Student: The target is a type II toxin-antitoxin system RelE/ParE family toxin from the Bacteroidota/Chlorobiota group.

Target sequence: MLKVYLSPLAEKKLSLLLEFIEQQWAKKERDEFLQKVLNAFKRVATHPESCPKSDTFPNLFKCVVSKQTSFFYRFNSEELEIITVFDNRQDPHKIDSDIKKYFSQ

Starting nanobody, numbered sequentially along the chain: QVQLVESGGGLVQAGGSLRLSCTASGRTYGIPYMAWFRQAPGKEREFLATVNWFIGSTYYMDSVKGRFTISRDKGKNTVYLQMDSLKPEDTAVYYCTAKPLGDDTFTYWGQGTQVTVSS

Backbone model:
Amino acid sequence: MLKVYLSPLAEKKLSLLLEFIEQQWAKKERDEFLQKVLNAFKRVATHPESCPKSDTFPNLFKCVVSKQTSFFYRFNSEELEIITVFDNRQDPHKIDSDIKKYFSQ
Amino acid sequence: QVQLVESGGGLVQAGGSLRLSCTASGRTYGIPYMAWFRQAPGKEREFLATVNWFIGSTYYMDSVKGRFTISRDKGKNTVYLQMDSLKPEDTAVYYCTAKPLGDDTFTYWGQGTQVTVSS
């Protein structure tokens, strides 16, 4: 299993999603969401090529966690980096802009 | 890699308080669990408390529950251990630790900070 890291962008986005879910529902739903996301990270860290490559960012892979949530990642022989986590209904231009900004740094 | 650096240890009288800090550096984002352990002279390392990095939920061993409080500050990449009502039995080296995703145990360890509680 590859070592998993979150980018600062991914950690910020995950935190915002957790806060949003808690506000809309409750702590139970927030905790269940977090576990689902972490389990998906473990799954791709074990099988790094199990998700399709991104059409927009050819060095990234896109994993669907649920109807509402996806993430982008990349990997090498030792490590897997979660680039961002997002709600599938968010503006795709904003998602792409955030990714472009992350890689320009 | 992840580096963990503890601070805030020292000498304190019984009944007193100390606040330990642990600052993480390196590839630190995304580690779900941080914890404090301690090791008294001649004893095995003892797990004390853990915090979930993302949601702030905590768990404590009975030996410290009610006296110690673990917390975290995401903005500073820092985990704290507030220790109140200290007893001479709390004298130990205190270690900050981290459990990366997919690890069964806490695999990153700081160098430790000495806490000495005098009567």

Tutor: All structures and binding effects here are computed predictions, not measurements.

Student: What does R27→E/F54→L do? In the binder, CDR1's R27 lies against target Y5 and forms a salt bridge with E79, while CDR2's F54 rests on target L6, L14 and L34.

Tutor: The variant scores far below the starting design, with no reliable pose. Glutamate may repel target E79, and leucine may cover less of the hydrophobic patch.

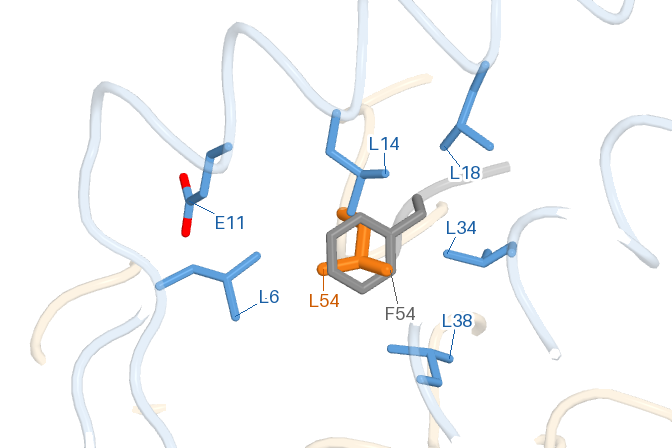
F54→L near target L6, L14 and L34, with the old side chain gray, the new one orange and target residues blue. Dashes in these pictures mark polar contacts in a single prediction; the description keeps to bonds found in a majority of the models.

Student: And R27→T/W53→L? The binder's W53, in CDR2, hydrogen-bonds to target E11.

Tutor: This also scores far below the start, and its placement is uncertain. Threonine cannot form a salt bridge, and leucine lacks tryptophan's ring NH, so either loss could matter.

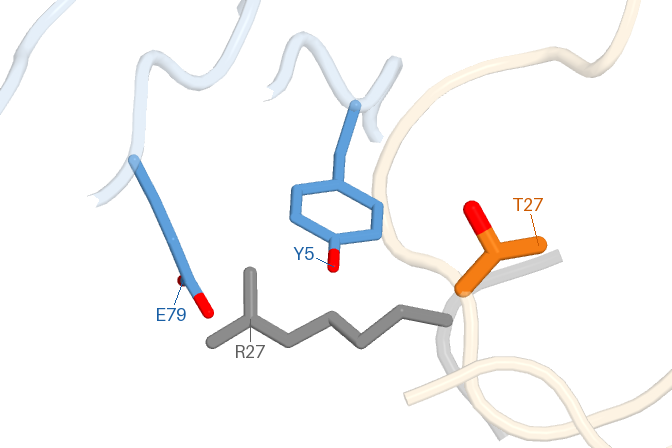
R27→T overlaid on the earlier pose, beside target Y5 and E79.

Student: What about I55→T/L101→R? I55 in CDR2 touches target R30 and L34, and L101 in CDR3 nestles among target V4, L38, F41 and K42.

Tutor: It scores far below, without a dependable pose. Both swaps put polar groups against largely greasy surfaces, and arginine may also be repelled by target K42.

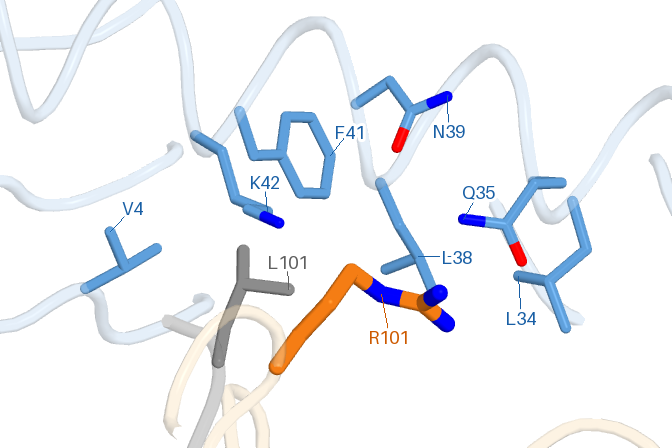
L101→R overlaid on the earlier pose, near target V4, L38, F41 and K42.

Student: Suppose R27→V/F54→V replaces the salt-bridging arginine and the ring on the target's leucines.

Tutor: That scores far below the start, and no clear binding mode emerges. Valine is uncharged and probably too short for either role.

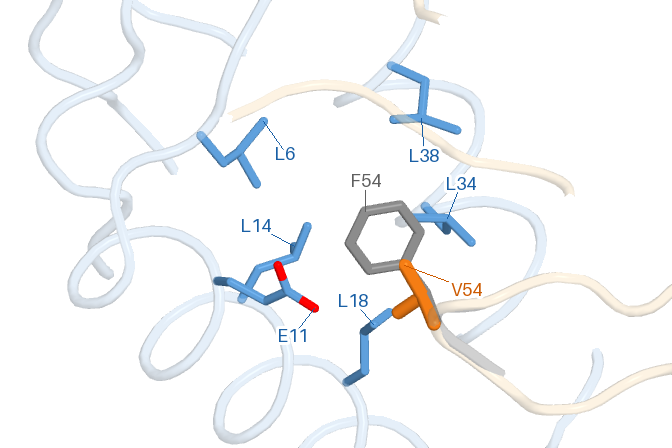
F54→V overlaid on the earlier pose, near target L6, L14 and L34.

Student: How does N52→S/I55→K fare? N52 in CDR2 only grazes target L34, which I55 contacts along with target R30.

Tutor: It scores far below, with an unsettled pose. Lysine beside the target's arginine is a plausible cause, though serine may contribute.

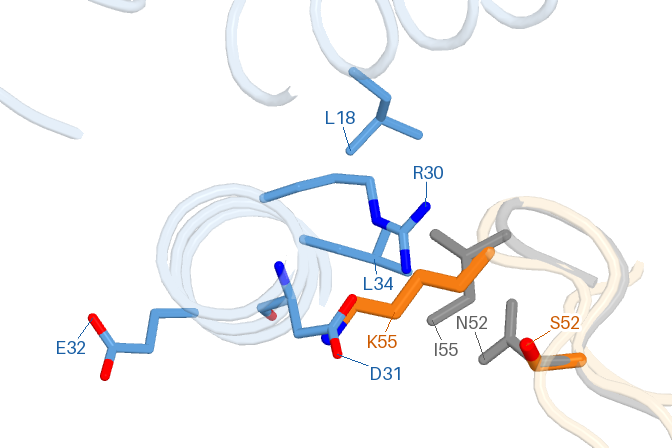
N52→S/I55→K overlaid on the earlier pose, near target R30, D31 and L34.

Student: R27→H/F54→Y puts rings opposite target E79 and the leucine patch. What happens?

Tutor: Again the variant scores far below and cannot be placed reliably. Histidine is mostly neutral, and tyrosine's hydroxyl may be costly to bury among leucines.

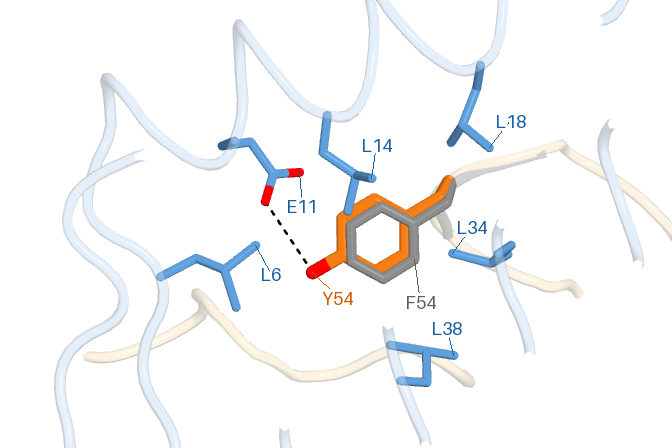
F54→Y near target L6, L14 and L34.

Student: What of L101→Y/G102→W in CDR3? L101 sits by target V4 and F41, while G102 just brushes target M1 and K42.

Tutor: It scores below the start, a smaller drop than the earlier ones, but the pose is still uncertain. The bulky rings may not fit together.

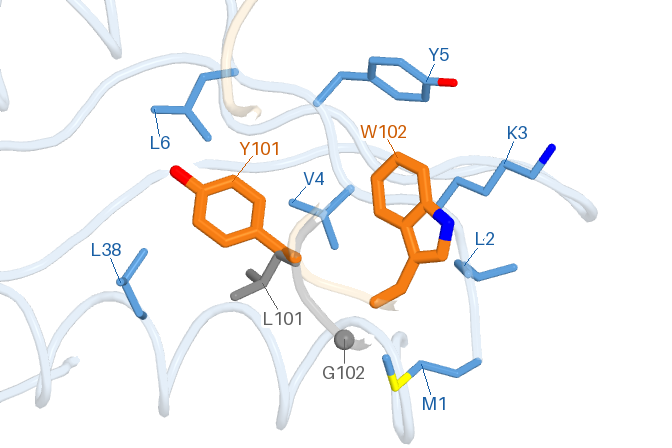
L101→Y/G102→W near target M1, V4 and L38.

Student: And R27→L/L101→Q, changing the partners of target E79 and F41?

Tutor: This scores far below, with no trustworthy pose. It presumably loses both the charge pairing and a good hydrophobic fit.

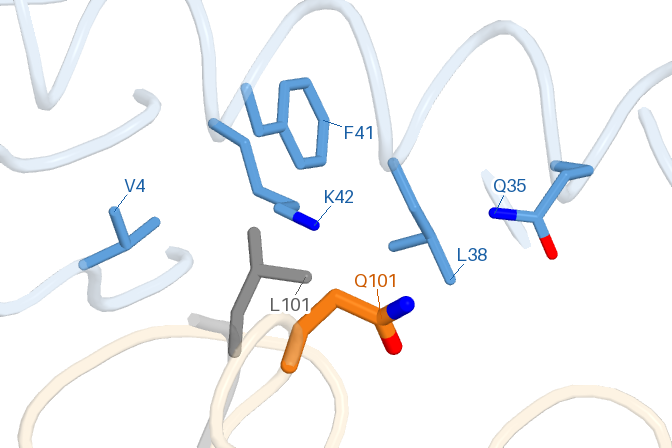
L101→Q overlaid on the earlier pose, near target V4, L38 and F41.

Student: What if the pair is R27→L/G30→M? The backbone of G30, in CDR1, hydrogen-bonds to target E11.

Tutor: The result scores far below the start, again without a firm pose. Losing R27 could explain that, so it says little about methionine at 30.

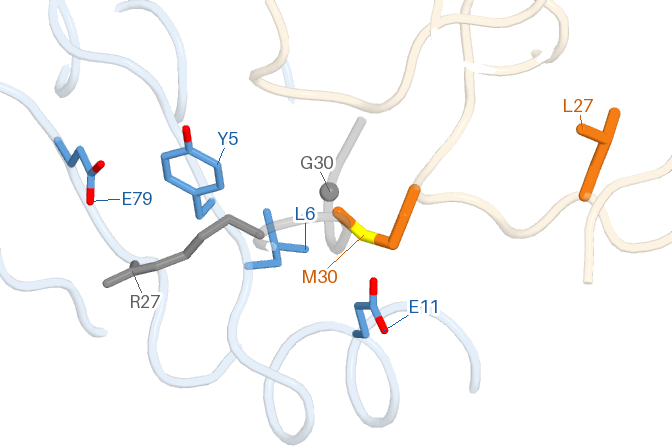
R27→L/G30→M near target Y5, L6, E11 and E79.

Student: How about Y29→K/I55→E? Y29 in CDR1 pairs its backbone with target L6 and touches L6, P8 and E11. I55 leans on target R30 and L34.

Tutor: It scores far below, and its position on the target is unresolved. Charges may be poor substitutes for nonpolar packing, even with opposite charges nearby.

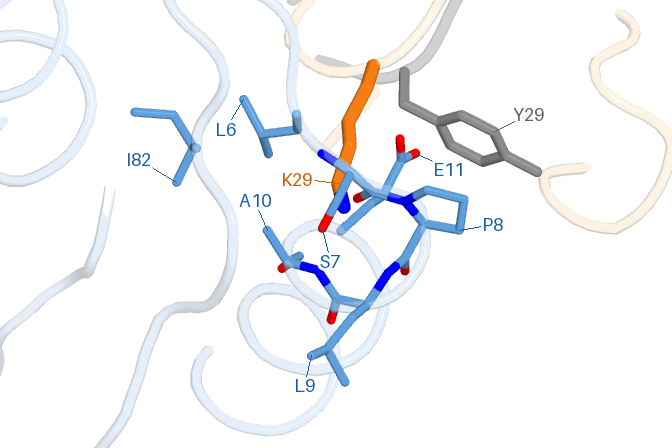
Y29→K overlaid on the earlier pose, near target L6, P8 and E11.

Student: What does Y29→M/G102→M do, replacing that tyrosine and the glycine near target M1 and K42?

Tutor: It scores far above the start and becomes the parent sequence. M102 packs against target M1, V4, K42 and A45, while M29 lies on target Y5. Position 29 loses its backbone bond to target L6, and G30 its bond to E11. The added CDR3 packing likely outweighs these losses, though neither swap is tested alone.

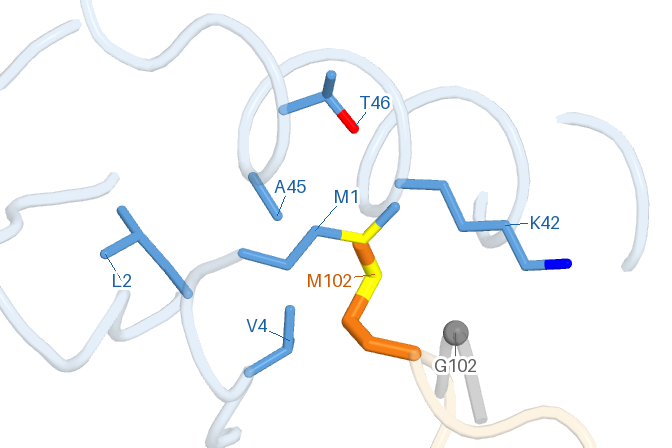
G102→M near target M1, V4, K42 and A45.

Student: From there, what about T28→S/M29→Q in CDR1? T28 now pairs its backbone with target L6, and M29 touches target Y5.

Tutor: This scores above the parent sequence and takes its place. S28 makes no lasting contact, but Q29 takes over the backbone bond to target L6 and both packs against and hydrogen-bonds to Y5. That added polar contact may help.

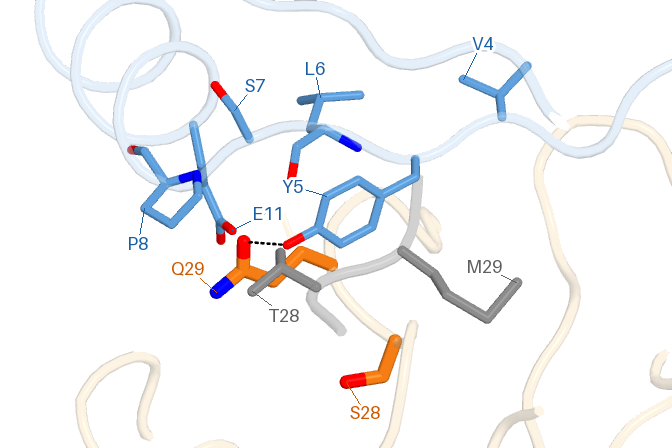
T28→S/M29→Q near target Y5 and L6.

Student: And F54→M/I55→Y? F54 now touches target L38 as well as L6, L14 and L34, and I55 still meets target R30 and L34.

Tutor: The variant scores far below the parent sequence, with no convincing pose. Both side chains remain largely hydrophobic, which suggests that shape matters here too.

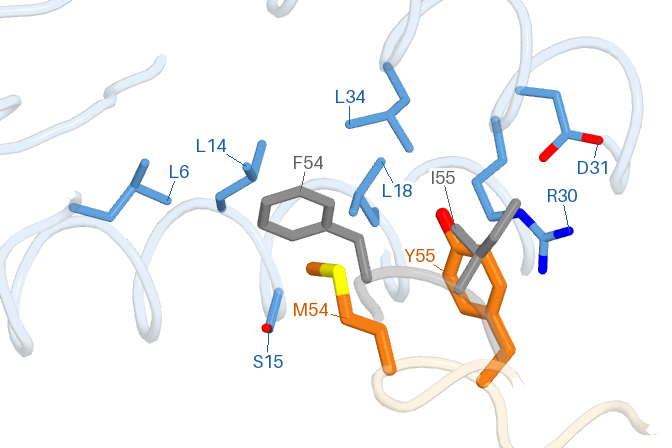
F54→M/I55→Y near target L14, R30 and L34.

Student: What comes of Q29→F/P32→M? Q29 bonds to target Y5 and L6, while P32 in CDR1 scarcely reaches target L38.

Tutor: It scores far below the parent sequence. F29 touches target Y5 but loses the hydrogen bonds, and M32 packs on target L38. The binder's F54 trades target L34 and L38 for L18, and its L101 trades target V4 for L6. The larger side chains may be pushing these anchors out of place.

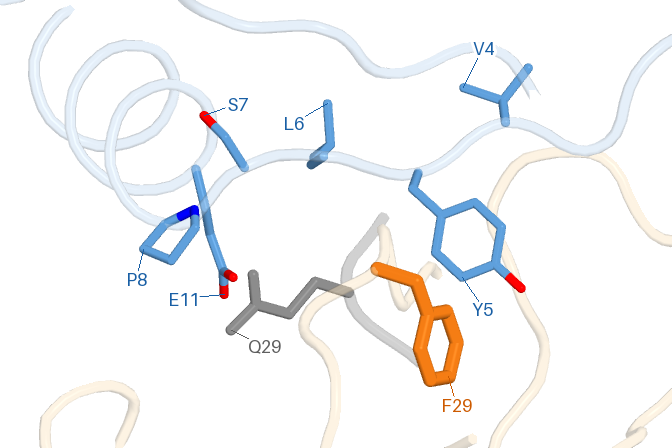
Q29→F near target Y5 and L6.

Student: How does N52→W/F54→W do, given N52's faint contact with target L34 and F54's seat among the leucines?

Tutor: It scores far below, and the pose is unreliable. Tryptophans on both sides of the binder's W53 probably crowd the loop.

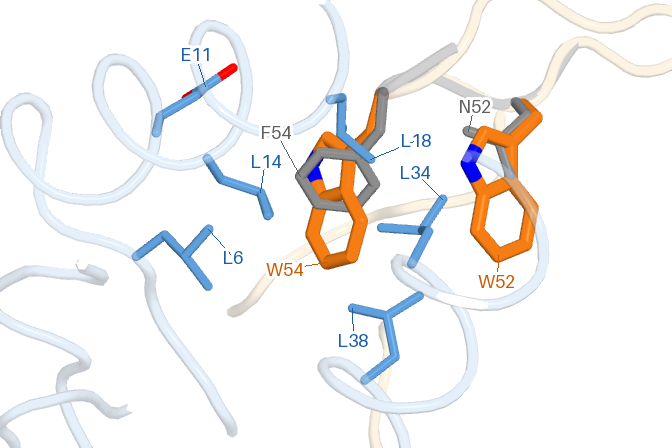
N52→W/F54→W overlaid on the earlier pose, near target L6, L14 and L34.

Student: And R27→E/G30→N? R27 still contacts target Y5 and E79, while G30 only skims target L6 and E11.

Tutor: This scores far below the parent sequence and finds no settled pose. Repulsion from target E79 is again plausible, leaving asparagine's effect unknown.

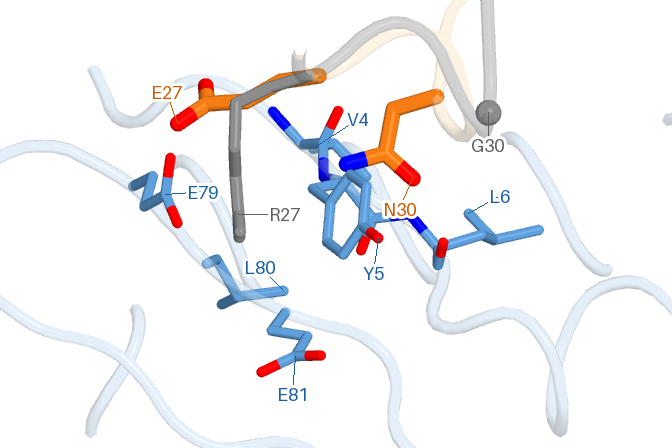
R27→E/G30→N overlaid on the earlier pose, near target Y5, L6 and E79.

Student: What about Q29→L/G30→L, replacing the glutamine bonded to target Y5 and L6 and that lightly engaged glycine?

Tutor: It scores above the parent sequence and is carried forward. L29 keeps only the packing on target Y5, while L30 pairs its backbone with target V4 and packs against V4, L6 and F41. S28 picks up the backbone bond to target L6, and P32 settles on L38. W53 loses its bond to target E11, and F54 its contact with L38. The gain probably reflects CDR1 lining up along the target's strand while burying a leucine.

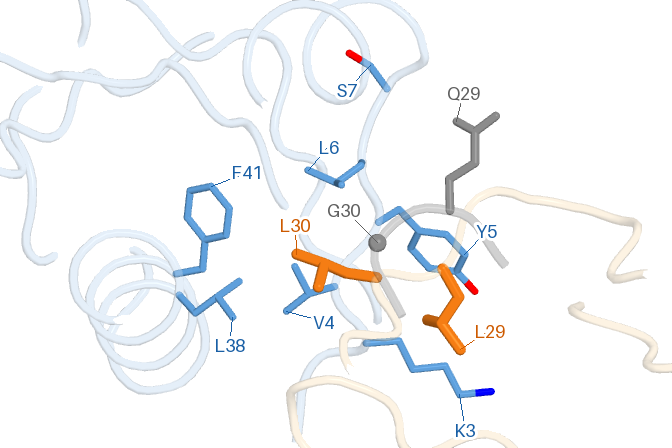
Q29→L/G30→L near target V4, Y5, L6 and F41.

Student: Which design is best overall?

Tutor: That one, which carries T28→S/Y29→L/G30→L/G102→M relative to the start. It scores far above the starting design, and its predicted interface is confident.

Final sequence: QVQLVESGGGLVQAGGSLRLSCTASGRSLLIPYMAWFRQAPGKEREFLATVNWFIGSTYYMDSVKGRFTISRDKGKNTVYLQMDSLKPEDTAVYYCTAKPLMDDTFTYWGQGTQVTVSS

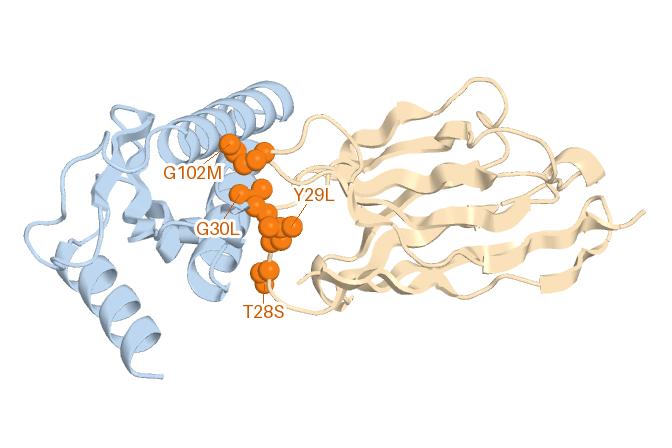
The final complex, with the target pale blue, the binder pale orange and the side chains that differ from the start as orange spheres.

Student: So what does this target want from a binder?

Tutor: The predictions favor hydrophobic side chains covering its strand and neighboring helices. That means binder F54 on target L6, L14 and L34, I55 by R30, D31 and L34, and L101 among V4, L38, F41 and K42. They also favor a flexible methionine at binder position 102, reaching target M1 and A45, and leucine at 30, reaching target V4, L6 and F41.

For polar contacts, the best design pairs the backbones of S28 and L30 with target L6 and V4, keeps R27 opposite target E79, and has framework K74 hydrogen-bonded to target S15. Position 29 accepts methionine, glutamine or leucine against target Y5, and the hydrogen bonds to target E11 appear dispensable.

The predictions argue against replacing R27 or F54, putting polar or charged groups at 55 or 101, and crowding the loops with large rings. Since every swap comes paired with another, these preferences for individual positions remain inferences.